A small helical binder has a hard job on a surface that mixes greasy side chains with charged ones: it must bury the first kind while leaving the second with either water or a partner. That is the problem posed here by a BRCT domain-containing protein, of which the sequence shown may be a single domain.

Target: MIDLTRMHVSFTGRLKTMNRKQAMALASACGAFSQTQPTASTQLIVVGVIEKPFTEELSTKKIAYAHEFNLPTINELQFLEWCELKIAQRIQNLE

Starting minibinder, 63 residues: MEEEEEEEELIEILAALLALFRSMVRNAEKKGDGEDKEAEKLFQKLIKLVEDALEERSEKEEA

Predicted starting complex, target first:
Amino acid sequence: MIDLTRMHVSFTGRLKTMNRKQAMALASACGAFSQTQPTASTQLIVVGVIEKPFTEELSTKKIAYAHEFNLPTINELQFLEWCELKIAQRIQNLE
Amino acid sequence: MEEEEEEEELIEILAALLALFRSMVRNAEKKGDGEDKEAEKLFQKLIKLVEDALEERSEKEEA
């Protein structure tokens, strides 16, 4: 399981369960630093669904950035699994 | 770590997450994928955990 705590993360593609603003808020609430676009400080990219079957430029741009900097990628389910674990831990500490 | 300011901040975060999780369940139901049923169960379990935690806090404040 990848731990995103204090990682600078960026999102690409369309998340199935949430929009971009919700994903960024969730990531921050769980302890990650969310970014609108990848930068040199970006450490991981969350890859959602790419819904543009006839365009390669958009996916090439963000995926090429990940490859150039050898950034790890995870999918939406892996991101959510991490978020769930962090939230459950916070709730358990509350009790 | 058990300061009142940290607890209030956590409560606000949980309330925002509750609204977010309810939206996520609605989106998963609209997709209707079989794989999403496991994610939906996970979110529903989280919703109950957050709701129970918020209810317990409200009862403590009244008592």
């Amino acid at each position: 399981m990848i731990d995103l705590t204090r990682m600078h993360v960026s999102f690409t593609g369309r998340l199935k369960t949430m929009n971009r603003k919700q994903a960024m808020a969730l990531a921050s609430a769980c302890g990650a630093f969310s970014q609108t676009q990848p930068t040199a400080s970006t450490q991981l990219i969350v890859v959602g669904v790419i819904e543009k079957p006839f365009t390669e430029e958009l996916s090439t741009k963000k995926i090429a950035y990940a490859h150039e900097f050898n950034l790890p990628t995870i999918n939406e389910l892996q991101f959510l699994e991490w978020c769930e674990l962090k939230i459950a831990q916070r709730i358990q500490n509350l009790e | 770590m058990e300061e009142e300011e940290e607890e209030e901040e956590l409560i606000e975060i949980l309330a925002a997450l509750l609204a977010l999780f309810r939206s996520m369940v609605r989106n998963a139901e609209k997709k209707g994928d079989g794989e999403d049923k496991e994610a939906e169960k996970l979110f529903q379990k989280l919703i109950k955990l957050v709701e129970d935690a918020l209810e317990e806090r409200s009862e403590k404040e009244e008592a």

All structures here are predicted, and every verdict on binding comes from a computed assessment of their interfaces, with nothing measured. Each variant is compared with the parent, the best design so far. Replacements are always in the binder, which has two helices and initially no reliable placement on the target.

The first variant puts valine in place of Asp36 and glutamate in place of Leu42, both in helix 2, and ranks worse. Neither it nor the parent docks convincingly, so contacts cannot explain the difference.

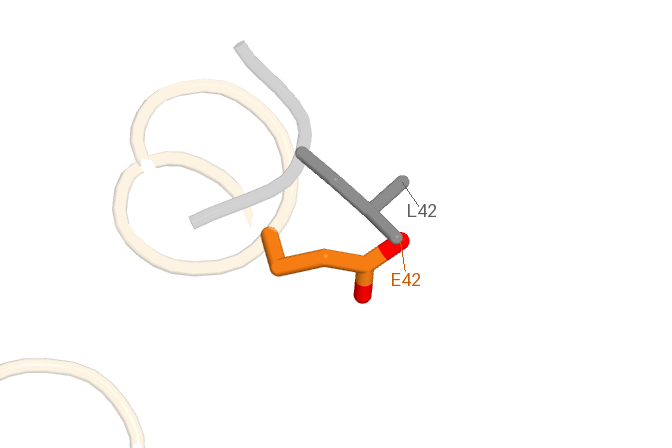
Glutamate (orange) in place of Leu42 (gray), with the old binder laid onto the new pose and no target residue (blue in other close-ups) near enough to draw. Here and below, any dashes link polar atoms that lie close in one sampled model; the description keeps to bonds found in a majority of the models.

Aspartate in place of both Leu20 and Lys31, tyrosine in place of Leu46 and tryptophan in place of Arg57 come out behind in the prediction. The placement remains uncertain, leaving no interface to interpret, and the starting design stays the parent.

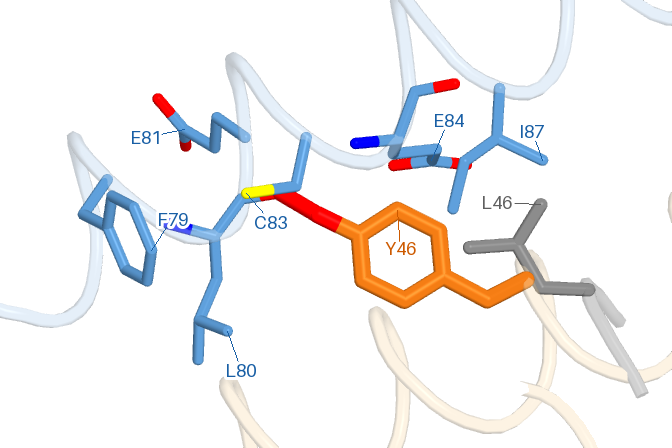
Tyrosine in place of Leu46, with target residues including Leu80, Glu84 and Ile87.

With arginine in place of Glu56 in helix 2, predicted affinity increases, and this becomes the parent. The binder now has a credible pose, with Arg56 just grazing the target's terminal Glu95. This lone replacement earns the credit, plausibly because it turns repulsion between two acids into attraction, though the contact itself is marginal.

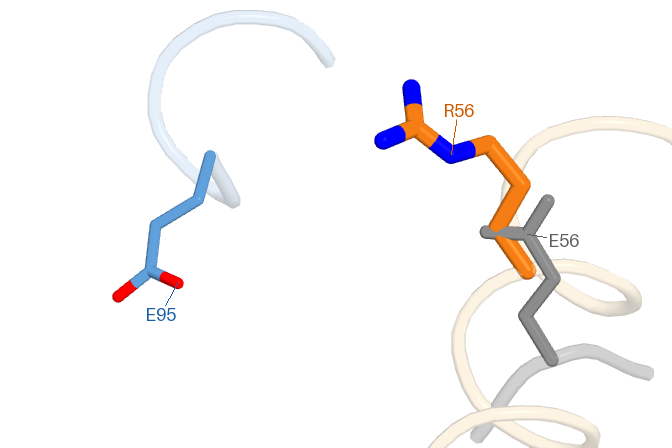
Arginine in place of Glu56, beside target Glu95.

Threonine in place of Leu14 and isoleucine in place of Met24, both in helix 1, bring a large predicted loss. In the parent, Leu14 rests against target Ile91 and Met24 against target Met18, whereas the variant has no dependable pose. Shorter, beta-branched side chains may fail to reach those hydrophobic partners, but the two effects cannot be separated.

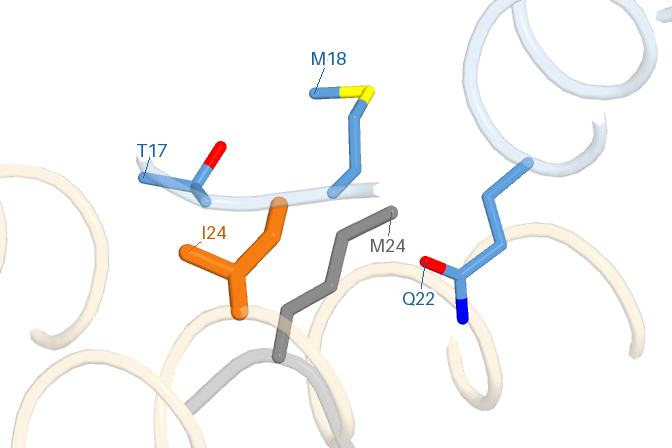
Isoleucine in place of Met24, laid onto the parent's pose near target Thr17, Met18 and Gln22.

For serine in place of Leu42 and glutamate in place of Lys60, computed binding goes down. The parent's Leu42 touches target Leu80 and its Lys60 forms a salt bridge with target Glu95; the variant no longer docks reliably. Losing a hydrophobic contact could be responsible, as could putting an acid back near Glu95.

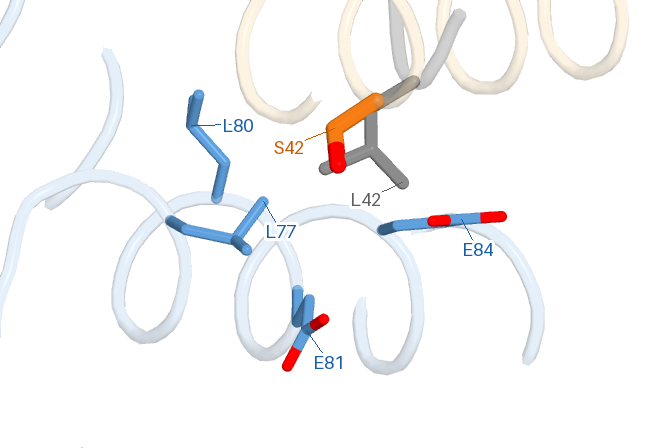
Serine in place of Leu42, with target Leu77, Leu80, Glu81 and Glu84.

Serine in place of Ile13, paired with valine in place of Leu14, ranks worse. Ile13 had only brushed target Ala29 and Arg90, while Leu14 lay against target Ile91. The placement becomes uncertain again, perhaps because these neighbours now offer too little nonpolar surface.

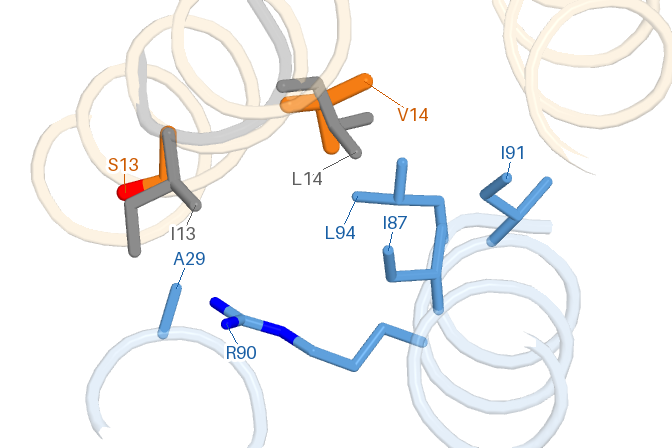
Valine in place of Leu14 and serine in place of Ile13, near target Ala29, Arg90 and Ile91.

The next variant has phenylalanine in place of Met24, serine in place of Asp36, arginine in place of Lys45 and isoleucine in place of Leu46. It comes out ahead in the prediction, and all four are kept. Phe24 holds on to target Met18 and also reaches Gln22. Ser36 stays at the fringe of target Lys16, Arg45 preserves the packing and salt bridge with target Glu84, and Ile46 keeps target Glu84 but loses Ile87. The broader aromatic contact is an appealing explanation, though it is never tested alone.

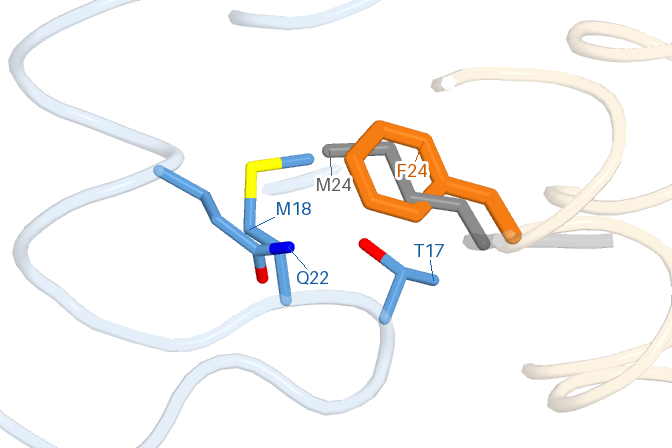
Phenylalanine in place of Met24, with target Thr17, Met18 and Gln22.

Arginine in place of Glu6, isoleucine in place of Leu42 and alanine in place of Glu62 give a predicted gain and carry forward. Ile42 meets target Leu80 and Glu81 just as leucine did, and the other two positions make no lasting contact before or after. Elsewhere, binder Asp33 and Ile46 pick up target Lys16 and Ile87 respectively, while binder Glu7 leaves target Leu94 and binder Leu49 leaves target Ile87 and Ile91. This mixed exchange does not clearly explain the gain.

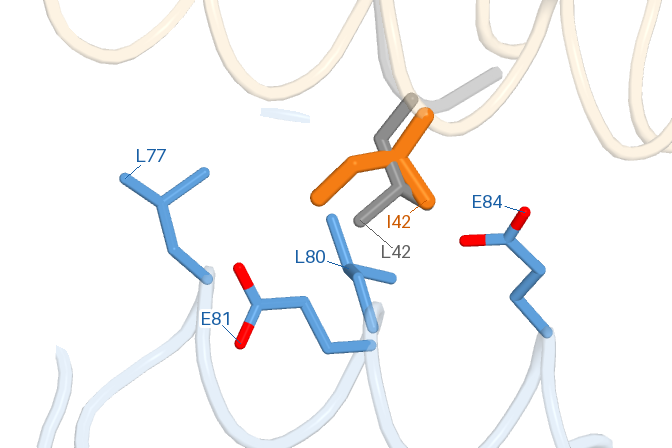
Isoleucine in place of Leu42, among target Leu77, Leu80, Glu81 and Glu84.

With glutamine in place of Arg26, aspartate in place of Lys31, serine in place of Asp33 and alanine in place of Leu49, computed binding goes up, giving a new parent. Asp31 settles against target Lys16, which the like-charged lysine had hardly reached, and Ser33 in the loop exchanges packing and a salt bridge with Lys16 for a hydrogen bond. Position 26 stays off the interface, while Ala49 gives up target Ala88 and only skims Ile91. Binder Leu20, Asn27 and Ile42 also gain contacts with target Gln22, Thr17 and Glu84 respectively, so the helices may sit more snugly overall.

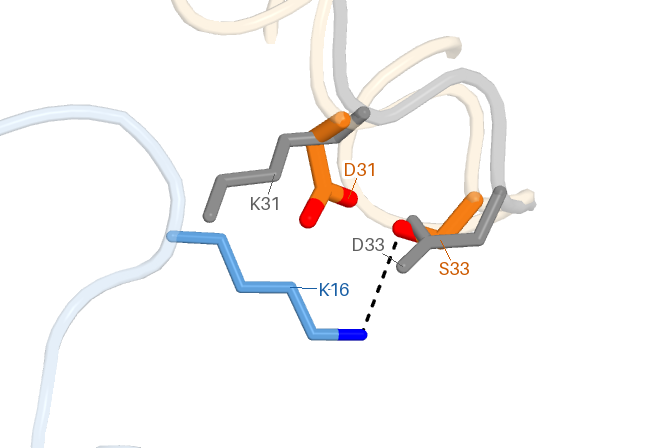
Serine in place of Asp33 and aspartate in place of Lys31, around target Lys16.

Methionine in place of Phe21, together with isoleucine in place of Val50, ranks better, and both are retained. Met21 keeps target Leu26 but releases Ile87, which Ile50 now presses against where valine had barely reached. Binder Leu10 also gains target Asn93. The pair may work by passing coverage of Ile87 from one helix to the other.

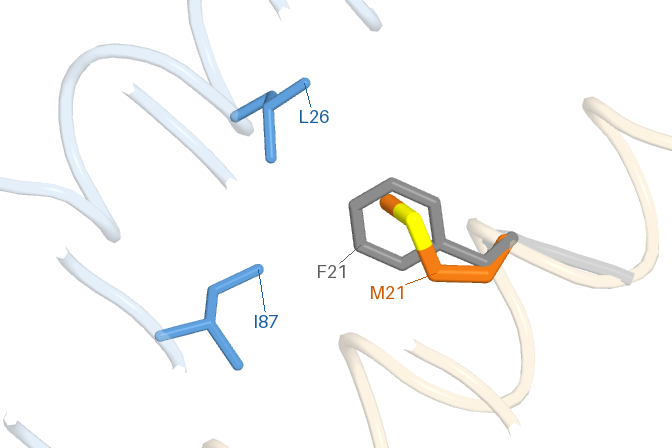
Methionine in place of Phe21, with target Leu26 and Ile87.

Glutamine in place of Glu7, phenylalanine in place of Leu14, isoleucine in place of Ala49 and glycine in place of Arg56 come out far behind in the prediction. Phe14 adds target Leu94 to its Ile91 contact, Ile49 reaches target Ala88, and binder Phe43 gains target Met18. However, binder positions 7 and 11 lose target Leu94, and Leu10 loses target Arg90 and Asn93. Glycine also removes the salt bridge that Arg56 by now makes with target Glu95, and it is a poor helix former. The added bulk may be displacing helix 1, so new contacts need not mean a better fit.

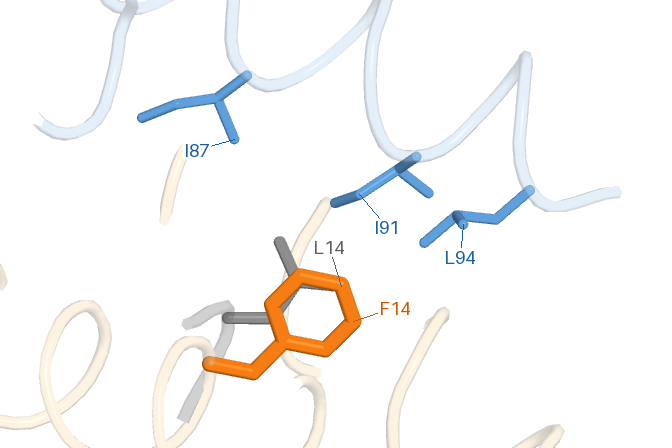
Phenylalanine in place of Leu14, near target Ile87, Ile91 and Leu94.

With threonine in place of Glu2 and isoleucine in place of Glu7, predicted affinity increases, and the variant takes over as parent. Position 2, in the opening loop, has no stable target contact either way. Position 7 lies against target Leu94 in both designs, and isoleucine is a more natural neighbour for leucine than a carboxylate is. That match may be the reason, though removing two negative charges could also matter.

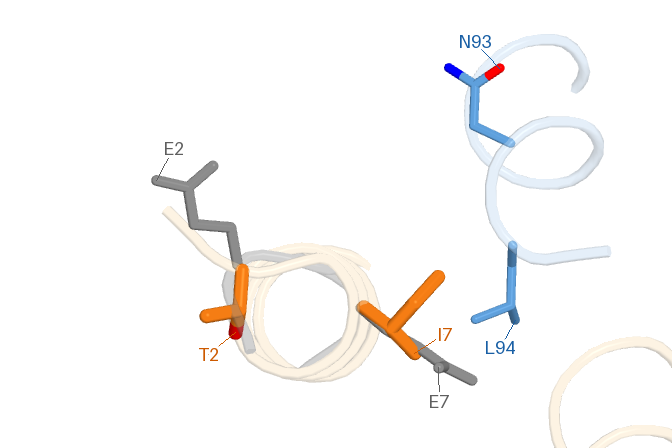
Isoleucine in place of Glu7 and threonine in place of Glu2, with target Asn93 and Leu94.

Arginine in place of both Leu10 and Glu35, plus tyrosine in place of Phe43, produces a large predicted loss. Arg10 trades packing against target Arg90, Asn93 and Leu94 for a hydrogen bond to the Asn93 backbone. Arg35 still touches target Lys16, but like charges now replace a salt bridge. Tyr43 adds a hydrogen bond to target Thr17 and contact with Met18, while binder Asn27 loses its hold on Thr17 and binder Ile7 slips off Leu94. The new hydrogen bonds apparently do not repay what is lost.

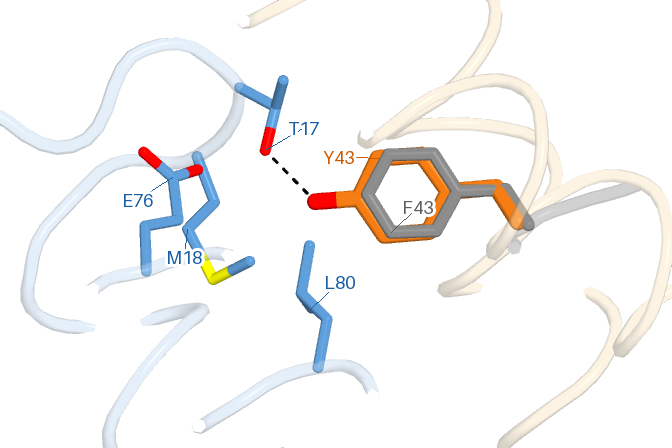
Tyrosine in place of Phe43, with target Thr17, Met18, Glu76 and Leu80.

A variant with aspartate in place of Ser23 and methionine in place of Leu54 ranks far worse. The old residues only graze target Gln22 and Leu94 respectively, and the new ones make no persistent contact, which hardly explains so large a drop. The effect may be indirect, since binder Leu10, Ile13 and Leu14 come away from target Asn93, Arg90 and Ile91 respectively.

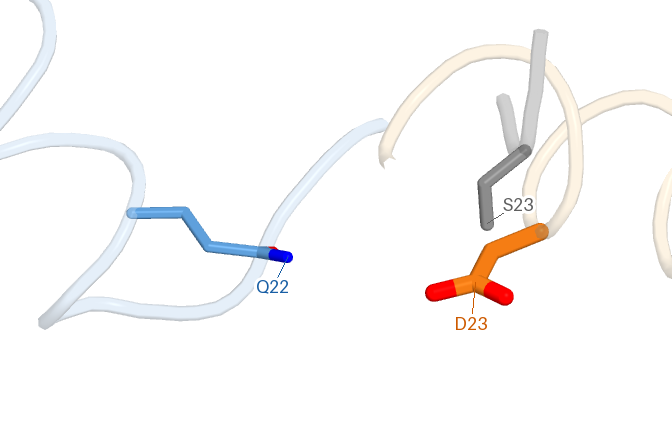
Aspartate in place of Ser23 near target Gln22, with the old binder laid onto the new pose.

With methionine in place of Leu10, alanine in place of Leu14, tyrosine in place of Ile42 and glutamate in place of Ala53, predicted affinity decreases sharply. No trustworthy pose remains. In the parent, Leu10 covers target Arg90, Asn93 and Leu94, Ile42 meets target Leu80 and Glu84, and Leu14 and Ala53 both touch target Ile91. Shrinking one partner of Ile91 while charging the other looks unfavorable, but any of the four could contribute.

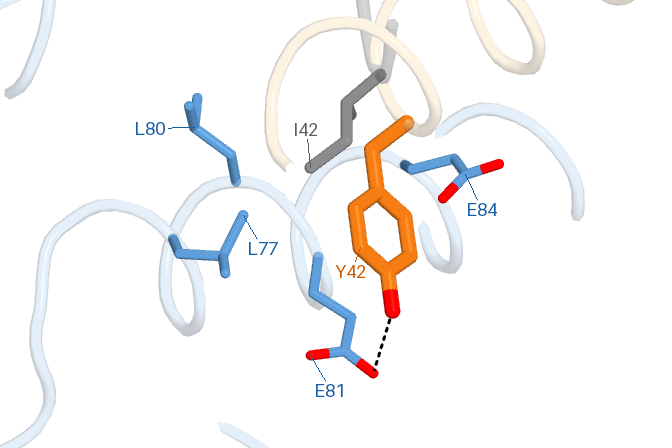
Tyrosine in place of Ile42, with target Leu77, Leu80, Glu81 and Glu84.

Methionine in place of Leu10, alanine in place of Leu20 and serine in place of Asn27 leave computed binding essentially unchanged, so the parent stays. Met10 keeps target Asn93 and Leu94 but not Arg90, Ala20 loses target Gln22, and Ser27 loses the hydrogen bond to the backbone of target Thr17. Binder Ile7, Asp31 and Ser33 shed contacts too. In possible compensation, binder Ala28 meets Thr17, and binder Glu29 forms a salt bridge with target Arg14 and a backbone hydrogen bond with target Lys16. Met10 therefore seems unlikely to account for the preceding loss by itself.

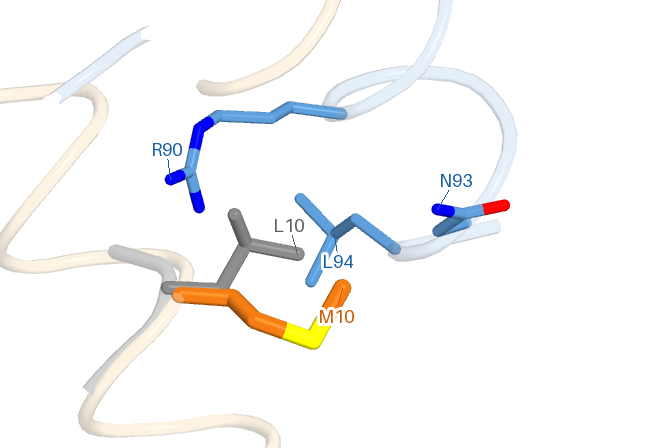
Methionine in place of Leu10, beside target Arg90, Asn93 and Leu94.

Glutamine in place of Ser36 and asparagine in place of Ala49 come out far behind in the prediction. Both positions touch the target only lightly before and after, 36 near target Lys16 and 49 near target Ile91, so local contacts explain little. Helix 1 seems to shift: binder Glu9 gains a salt bridge with target Arg90 and Leu10 gains target Ile91, but Leu10 loses target Asn93 and Leu94, and binder Ile11 also leaves Leu94.

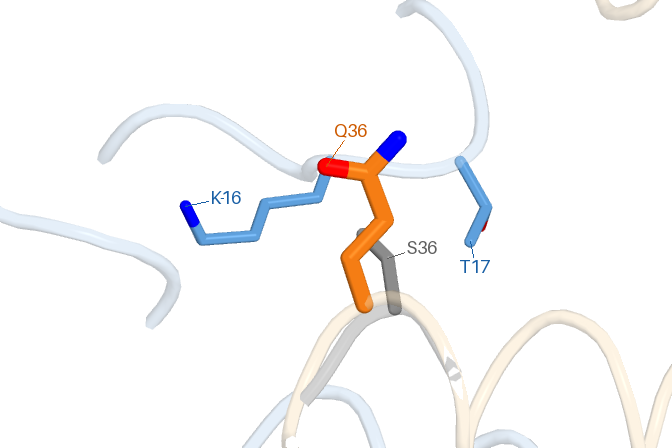
Glutamine in place of Ser36, near target Lys16 and Thr17.

The best design overall is the one that gained Thr2 and Ile7 on top of all the earlier retained replacements. It ranks far better than the start, and its predicted interface is confident.

Final design: MTEEERIEELIEILAALLALMRSFVQNAEKDGSGESKEAEKIFQRIIKAIEDALERRSEKEAA

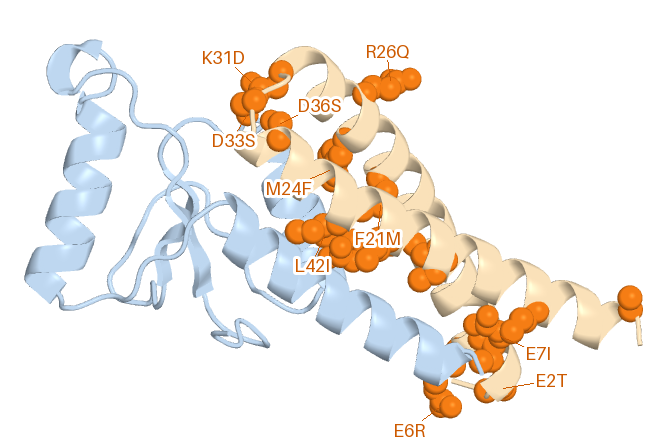
The final complex, with the target pale blue, the binder pale orange and side chains that differ from the start as orange spheres.

The predictions favor a binder that covers the target's Ile87, Ile91 and Leu94 with aliphatic side chains: Ile7, Leu10, Ile11, Leu14 and Leu17 from helix 1, and Ile46, Ile50 and Ala53 from helix 2. This nonpolar face continues with binder Met21 on target Leu26, Phe24 on target Met18 and Gln22, and Ile42 and Phe43 on target Leu80. Around it they favor complementary polar groups. Binder Arg56 and Arg45 pair with target Glu95 and Glu84, binder Asp31, Ser33 and Glu35 surround target Lys16, and binder Asn27 hydrogen-bonds to the backbone of target Thr17.

Only Arg56 is tested alone, so the cautions are inferences from combined replacements. The predictions favor keeping leucine at binder position 14, where smaller, polar and aromatic alternatives all appear in losing variants, and a medium aliphatic residue at 42 over glutamate, serine or tyrosine. They also lean toward a small alanine at 49. They disfavor like charges facing target Lys16 or Glu95, charged residues at binder packing positions 10 and 53, and even peripheral replacements that draw helix 1 away from the target's Arg90 to Leu94 stretch.